# Designing a minibinder against SixA

A loop leucine of the phosphohistidine phosphatase SixA, from an Ignavibacteria bacterium, offers a binder both a greasy side chain and a backbone open to hydrogen bonding. All structures and effects described here come from prediction rather than measurement, and real binding may differ.

Target sequence: MNLYIVRHAHAENGGPDSERRLSQHGQEFMKEQIPKWKRSISNVDLILSSPYKRALETAEYIHKGFDVKHELIIEQSLQPIMNIPDLIITLSSFSVKNILVVGHMPDVAELTSLLVSSNNIELLFTPGTIAALEFKENISLYRGKLRFILNN

Starting minibinder, 89 residues: MTREEFMEFLEEMVEEGEKMTREEFLKYLDEHADEISPYLYEVVRRSMGKVYEKPGGFNLSRELQNDLFELLWRESERARREEEEEEER

In silico complex, binder last:
């Protein structure tokens, strides 16, 4: 199976943190990146997003761009600070092949590192970065193959 | 507590949790709070309590259970190191 881990695109400053929306730059970035991601990602079955507005808006671009049939899922464990045990339980309950999650730094880098290696790996997730992990069967710690990271 | 003692404790909590409701489990955990540090108690209470909210509850595959135990151990060790650093300042 494949797990795609995304950091939300660039967001505006000001107002309550959970309500900060994507900036104009972040919106344009997502429009430009989705076609590029499709060169390496053939299908997405399920998208889970942090409830924070900037993550939801990022997830909405991806949902539309990949024509994902399943409705977008709001997943509380993806909000800052990520609840990794709860997220792993949730992801393990699905039997689909291609799952994408949208979250925040530093959590997305920590999750990616943990799924790939028992040693800490410092990974750079700029806004809108996507990491692709492959697992033989199920999501499991330390067993993910890092297929690619697309930084921007 | 050693890593082995921690793992044995978690295995017991899973075994007992499979037999009871969320409320019964939280009460059971409270009765065993003296066996672990206050920090470990809070981590276990939060994480194991959420298992009841998911499809399947405590009916976890062995692989998923082992991964969850590893995550809880890493979190408890991080918190222990942070507490020790604060006391040394």
């Amino acid at each position: 199976m494949n797990l795609y881990i995304v950091r939300h695109a660039h967001a505006e400053n000001g107002g309550p943190d959970s309500e900060r929306r994507l900036s104009q730059h972040g919106q344009e970035f997502m429009k430009e990146q989705i076609p590029k991601w499709k060169r390496s990602i053939s299908n997405v079955d399920l998208i889970l997003s942090s409830p924070y507005k900037r993550a939801l808006e990022t997830a909405e671009y991806i949902h539309k761009g990949f024509d994902v049939k399943h409705e977008l899922i709001i997943e509380q464990s993806l909000q800052p600070i990520m609840n990794i045990p709860d997220l792993i339980i949730t992801l393990s309950s699905f039997s689909v092949k291609n799952i994408l999650v949208v979250g925040h730094m530093p959590d997305v880098a920590e999750l990616t590192s943990l799924l790939v290696s028992s040693n800490n790996i410092e990974l750079l997730f700029t806004p809108g970065t996507i990491a692709a992990l492959e697992f033989k069967e199920n999501i499991s710690l330390y067993r993910g193959k890092l297929r690619f990271i697309l930084n921007n | 507590m050693t890593r082995e003692e921690f793992m044995e404790f978690l295995e017991e909590m899973v075994e007992e949790g499979e037999k009871m409701t969320r409320e019964e489990f939280l009460k059971y955990l409270d009765e065993h709070a003296d066996e672990i540090s206050p920090y470990l108690y809070e981590v276990v209470r939060r994480s194991m309590g959420k298992v009841y909210e998911k499809p399947g509850g405590f009916n976890l595959s062995r692989e998923l259970q082992n991964d969850l135990f590893e995550l809880l151990w890493r979190e408890s060790e991080r918190a222990r190191r942070e507490e020790e650093e604060e006391e040394e300042r």

That leucine is L141. From binder helix 4, D67 hydrogen bonds to its backbone, L71 lies between it and target I84, P85 and L114, and E70 and R74 hydrogen bond to target Y142. Binder helix 3 faces target D86, I89 and T90. Each mutant is made from, and compared with, the best design so far, called the baseline.

## The L141 loop and the neighboring helix

Computationally, the mutant carrying D to W at position 67 and R to L at position 74 binds less well than the baseline. The new side chains cannot be placed reliably. The old ones hydrogen bond to the target's L141 backbone and Y142, so losing those anchors is a plausible cause.

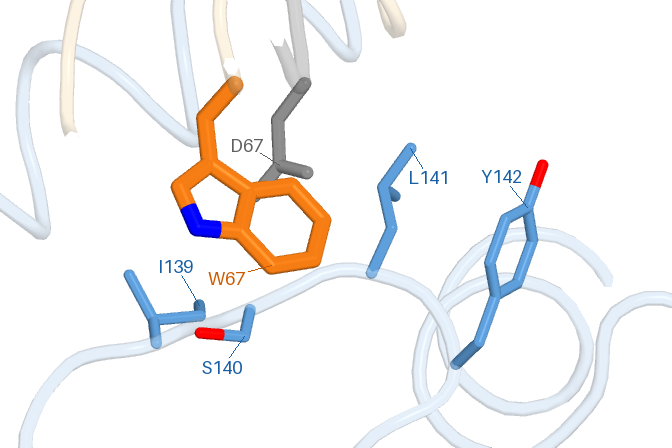
D to W at position 67 near target I139, S140, L141 and Y142, with the old side chain gray, the new one orange and target residues blue. Each close-up shows one of several predicted models, with close polar atoms joined by dashes; the text follows the consensus of the predictions, so the two can differ.

K to G at position 54 and L to M at position 71, when placed in the baseline, shift predicted binding unfavorably. The bound arrangement is uncertain, but glycine cannot keep K54's salt bridge to target D86, and flexible methionine may fit the hydrophobic patch less well.

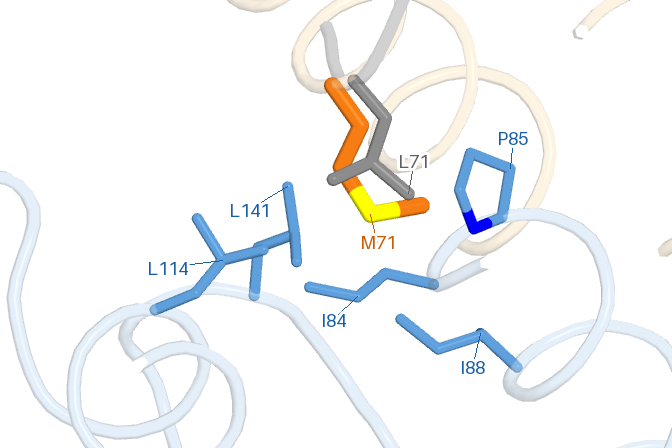
L to M at position 71, with target I84, P85, I88, L114 and L141.

Introducing P to M at position 55 and R to Y at position 74 raises predicted affinity, and both substitutions enter the baseline. M55 reaches target S92 and S93, whereas proline has no lasting contact. Y74 gives up arginine's contacts with target L114 and Y142, while binder D67 gains a hydrogen bond to target S140. Removing a proline may also steady helix 3, though neither substitution is tested alone.

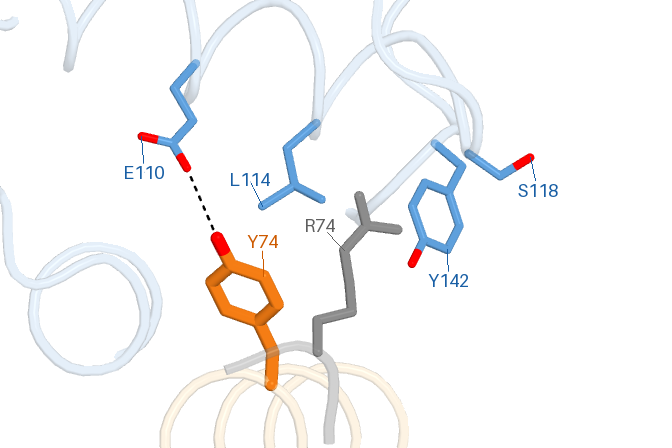
R to Y at position 74, with target E110, L114, S118 and Y142.

What D to W at position 67 and L to Y at position 71 produce is much weaker predicted binding. Neither new residue has a dependable placement. Bulky rings probably disrupt both D67's hydrogen bonds to the target loop and L71's fit against target I84, P85, I88 and L141.

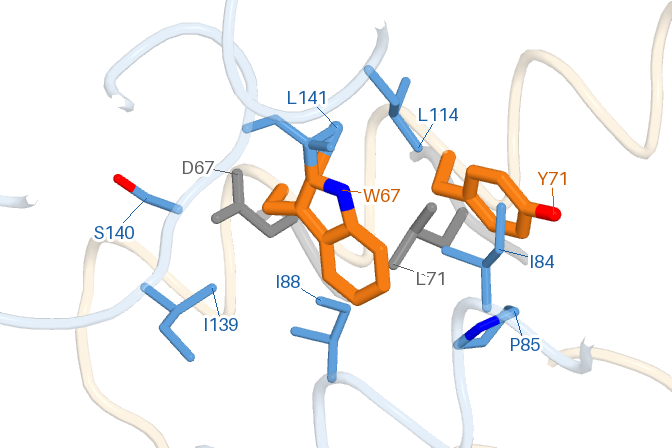
D to W at position 67 and L to Y at position 71, with target I84, P85, I88, L114, I139, S140 and L141.

The mutant with M to E at position 55 and L to F at position 64 is computed to bind less well than the baseline. F64 adds target I89 to its S92 contact, but E55 only grazes the surface. Binder R78 gains a salt bridge to target E110, while the D67 bond to target S140 and the L71 contact with target I84 disappear. These losses may outweigh the gains.

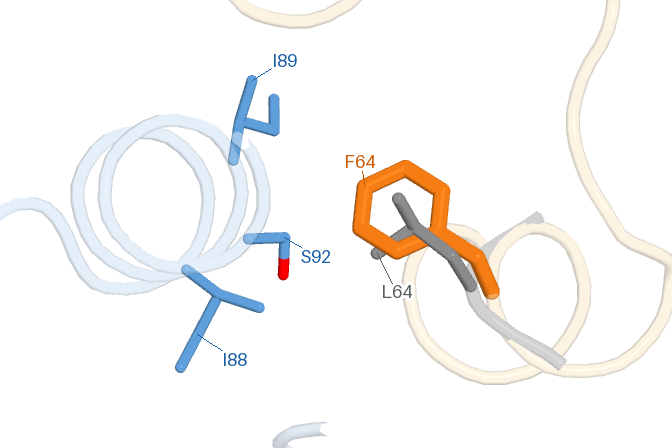
L to F at position 64, with target I88, I89 and S92.

E to L at position 70 leaves predicted binding about where it was, and the baseline stands. Leucine trades a hydrogen bond to target Y142 for nonpolar contact with L141 and Y142. Binder L72 meets target P85 and binder D67 releases target S140, so the changes may cancel.

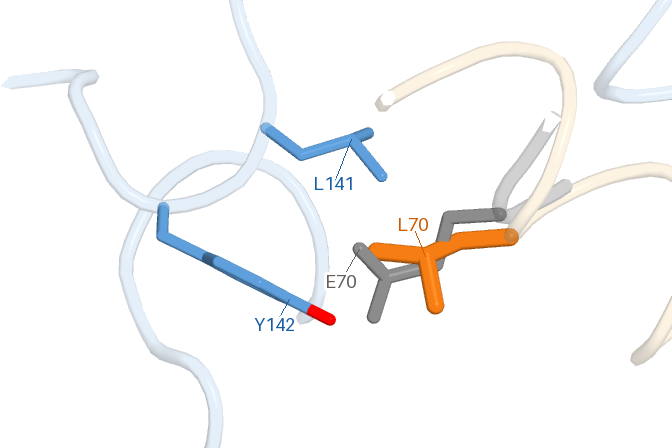
E to L at position 70, with target L141 and Y142.

## The M82 loop and the hydrophobic patch

Introducing E to K at position 63 and E to Q at position 75 greatly raises predicted affinity, and both are kept. K63 retains the hydrogen bond to target S140 and adds one to the L141 backbone, despite the like charge of target R143 nearby. Q75, replacing a glutamate that only brushes target P85, rests against it and bonds to the M82 backbone. On helix 3, S47 now bonds to target D86, and K50 pairs with the target's own E75. Backbone bonds on both sides of the patch may pin helix 4 in place.

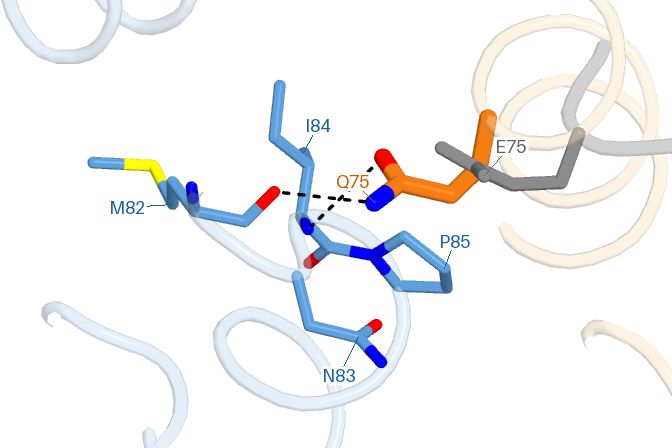
E to Q at position 75, with target M82, N83, I84 and P85.

V to S at position 51 produces much weaker modelled binding. Both side chains touch target I89 from helix 3, so the contacts alone do not explain the drop. Small, polar serine presumably covers an isoleucine less well than valine does.

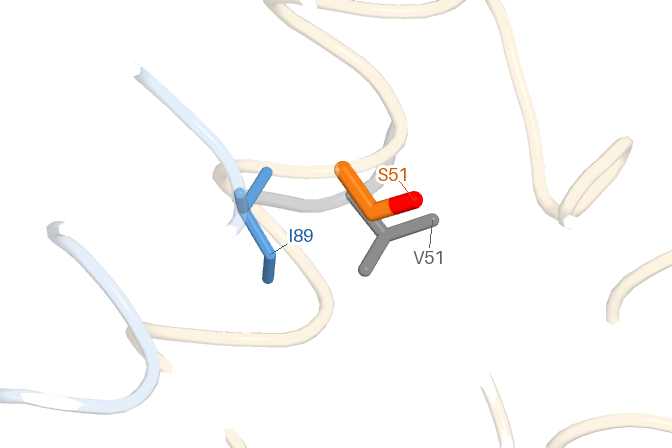
V to S at position 51, with target I89.

Computationally, the mutant carrying Q to Y at position 75 binds far less well than the baseline. Tyrosine lies against target I84 and P85 but forfeits the M82 backbone bond. Hydrogen bonds from binder S47 and E70 also vanish, suggesting that the ring disturbs the wider fit.

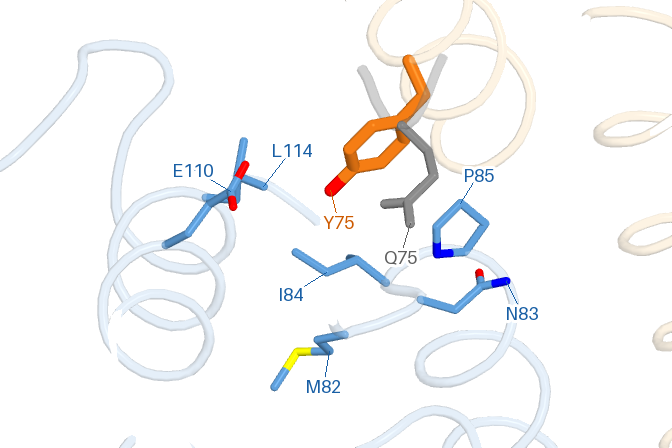
Q to Y at position 75, with target M82, N83, I84, P85, E110 and L114.

R to A at position 46 and L to F at position 71, placed in the baseline, shift predicted binding sharply for the worse. A46 scarcely reaches target D86, against which arginine rests. F71 keeps leucine's partners and adds target L115, yet binder E70 loses target Y142. The ring may crowd the patch, or the missing arginine may be responsible.

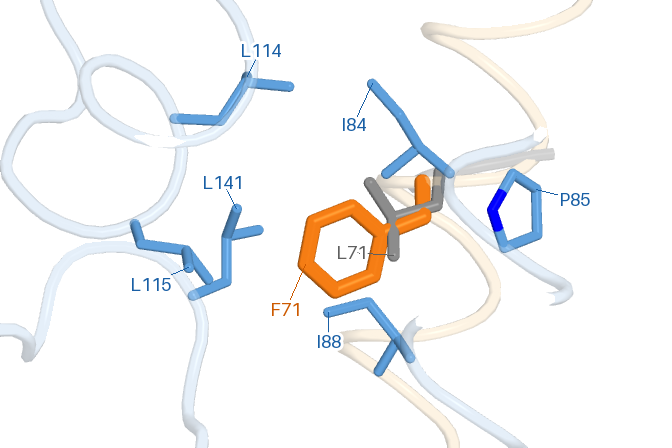
L to F at position 71, with target I84, P85, I88, L114, L115 and L141.

Introducing E to I at position 70 and R to H at position 78 greatly lowers expected affinity. I70 only skims target L141 and Y142, losing the hydrogen bond to the latter. H78 keeps neither arginine's salt bridges to target D107 and E110 nor its bond to the M82 backbone. Histidine, shorter and mostly neutral, seems poorly suited to this acidic edge.

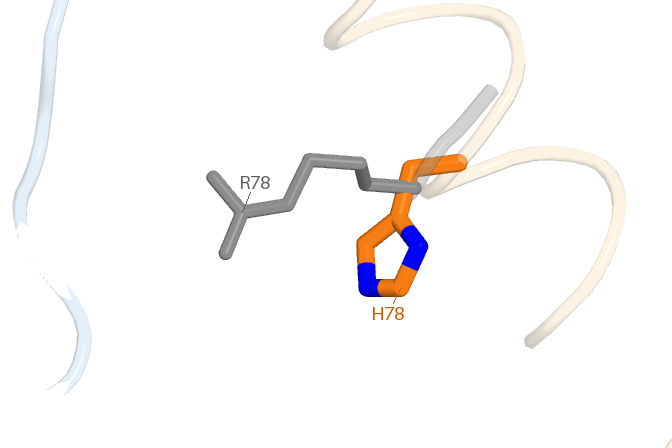
R to H at position 78, with the old binder laid onto the new pose and no target residue close enough to draw.

## Helix 1 and the rim of the interface

What L to A at position 10 produces is tighter predicted binding, and it joins the baseline. Neither residue has a lasting target contact from helix 1, and binder M55, K63 and E70 actually shed interactions. The contacts do not explain this gain.

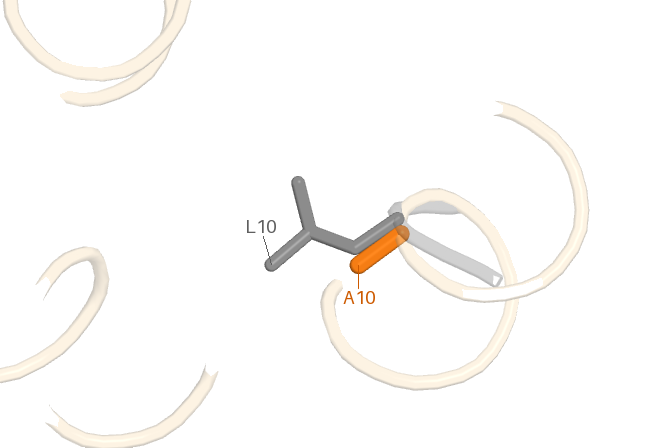
L to A at position 10, with no target residue close enough to draw.

The mutant with M to K at position 55 is computed to bind far less well than the baseline. Lysine replaces packing against target S92 with a hydrogen bond to its backbone. Meanwhile binder R46 and S47 lose target D86, and binder K50 loses target E75, which suggests that helix 3 shifts.

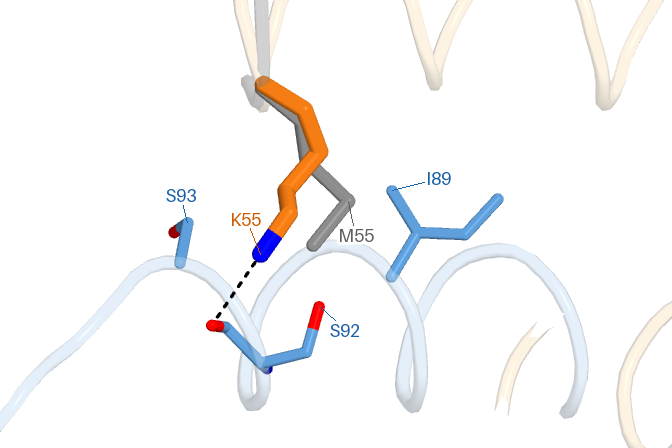
M to K at position 55, with target I89, S92 and S93.

M to K at position 55 together with Y to R at position 74 shifts predicted binding unfavorably. K55 again bonds to the target S92 backbone, with the same helix 3 losses. R74 exchanges the packing that tyrosine has by now acquired on target I84 and L114 for a hydrogen bond to Y142. The drop is milder than with K55 alone, so arginine may partly compensate.

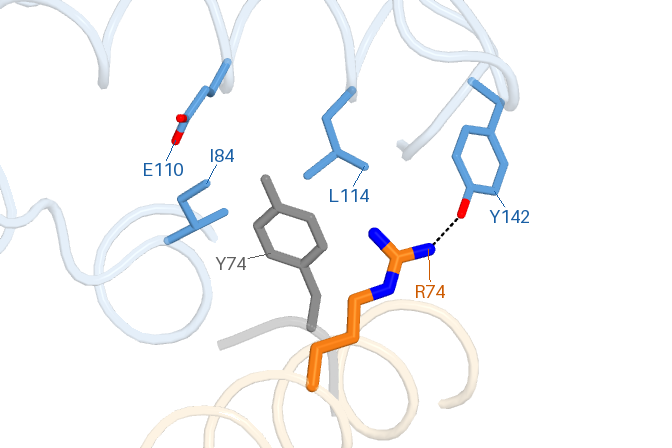
Y to R at position 74, with target I84, E110, L114 and Y142.

Introducing M to N at position 55 and Q to I at position 75 lowers predicted affinity. N55 lets go of target S92. I75 still touches target P85 but cannot make glutamine's hydrogen bonds, now to the backbones of both M82 and I84. The same helix 3 contacts disappear, and either substitution could be the cause.

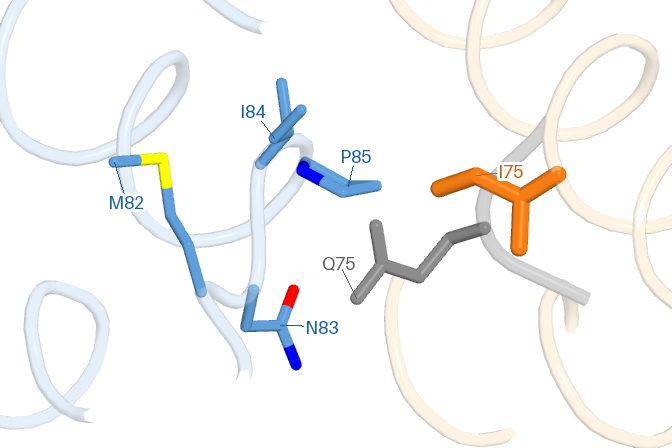
Q to I at position 75, with target M82, N83, I84 and P85.

E to V at position 70 produces tighter modelled binding and is carried forward. In this baseline the glutamate hardly reaches target L141 and Y142, whereas valine sits against L141, and binder K50 gains a hydrogen bond to target T90. With no Y142 bond left to sacrifice, unlike in the leucine and isoleucine mutants, nonpolar contact may now be a net gain.

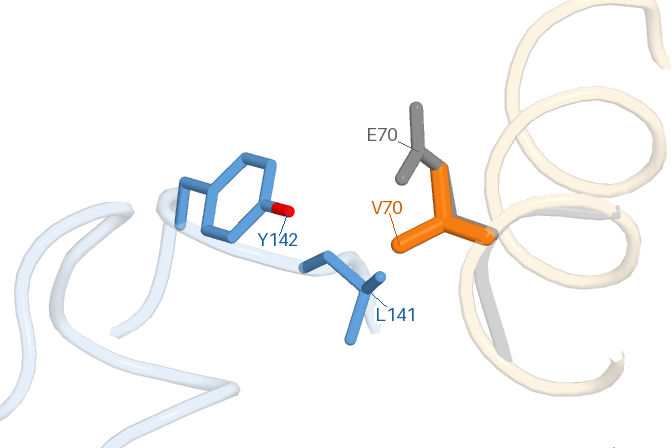
E to V at position 70, with target L141 and Y142.

Computationally, the mutant carrying S to R at position 47 binds far less well than the baseline. Arginine turns serine's hydrogen bond with target D86 into a salt bridge and also bonds to target N83. However, binder K50 loses its contacts with target E75, D86 and I89, perhaps pushed aside by a large neighbor of like charge.

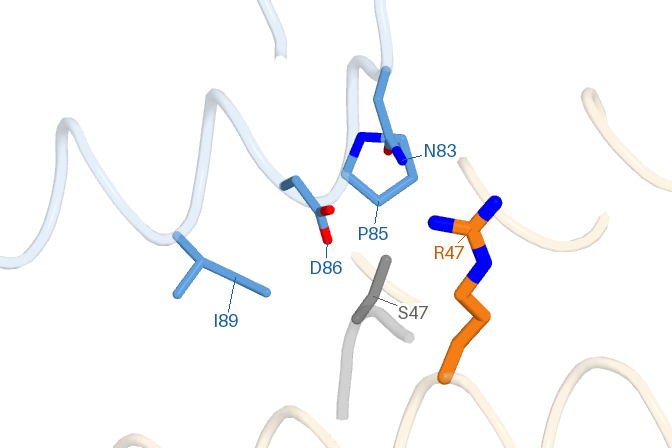
S to R at position 47, with target N83, P85, D86 and I89.

## The whole interface

The best design is the mutant that adds E to V at position 70, and it also carries A10, M55, K63, Y74 and Q75. It is predicted to bind far better than the start, with a confidently modelled interface.

Final sequence: MTREEFMEFAEEMVEEGEKMTREEFLKYLDEHADEISPYLYEVVRRSMGKVYEKMGGFNLSRKLQNDLFVLLWYQSERARREEEEEEER

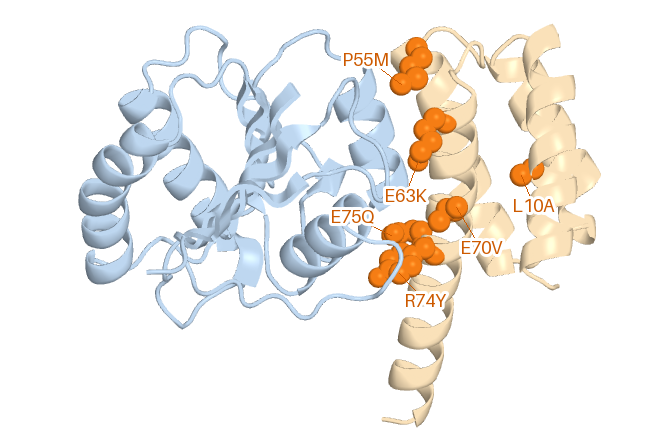
The final complex, with the target pale blue, the binder pale orange and side chains that differ from the start as orange spheres.

The predictions favor a hydrophobic center of moderately sized side chains: L71 on target I84, P85, I88 and L141, V51 on target I89, M55 on target I89 and S92, and V70 on target L141. Around it they favor polar anchors, though most are tested only in paired substitutions. Binder K63 and D67 hold the target's L141 backbone, binder Q75 holds its M82 and I84 backbone, and binder R78 reaches its acidic D107 and E110. On helix 3, a small S47 bonds to target D86 and leaves room for binder K50.

The predictions disfavor serine at binder position 51, lysine at 55, tyrosine at 75 and arginine at 47. Paired mutants with aromatics at 67 or 71, other polar residues at 55 or histidine at 78 also fare poorly. Above all, they argue against adding a local contact at the expense of the surrounding hydrogen bonds and salt bridges.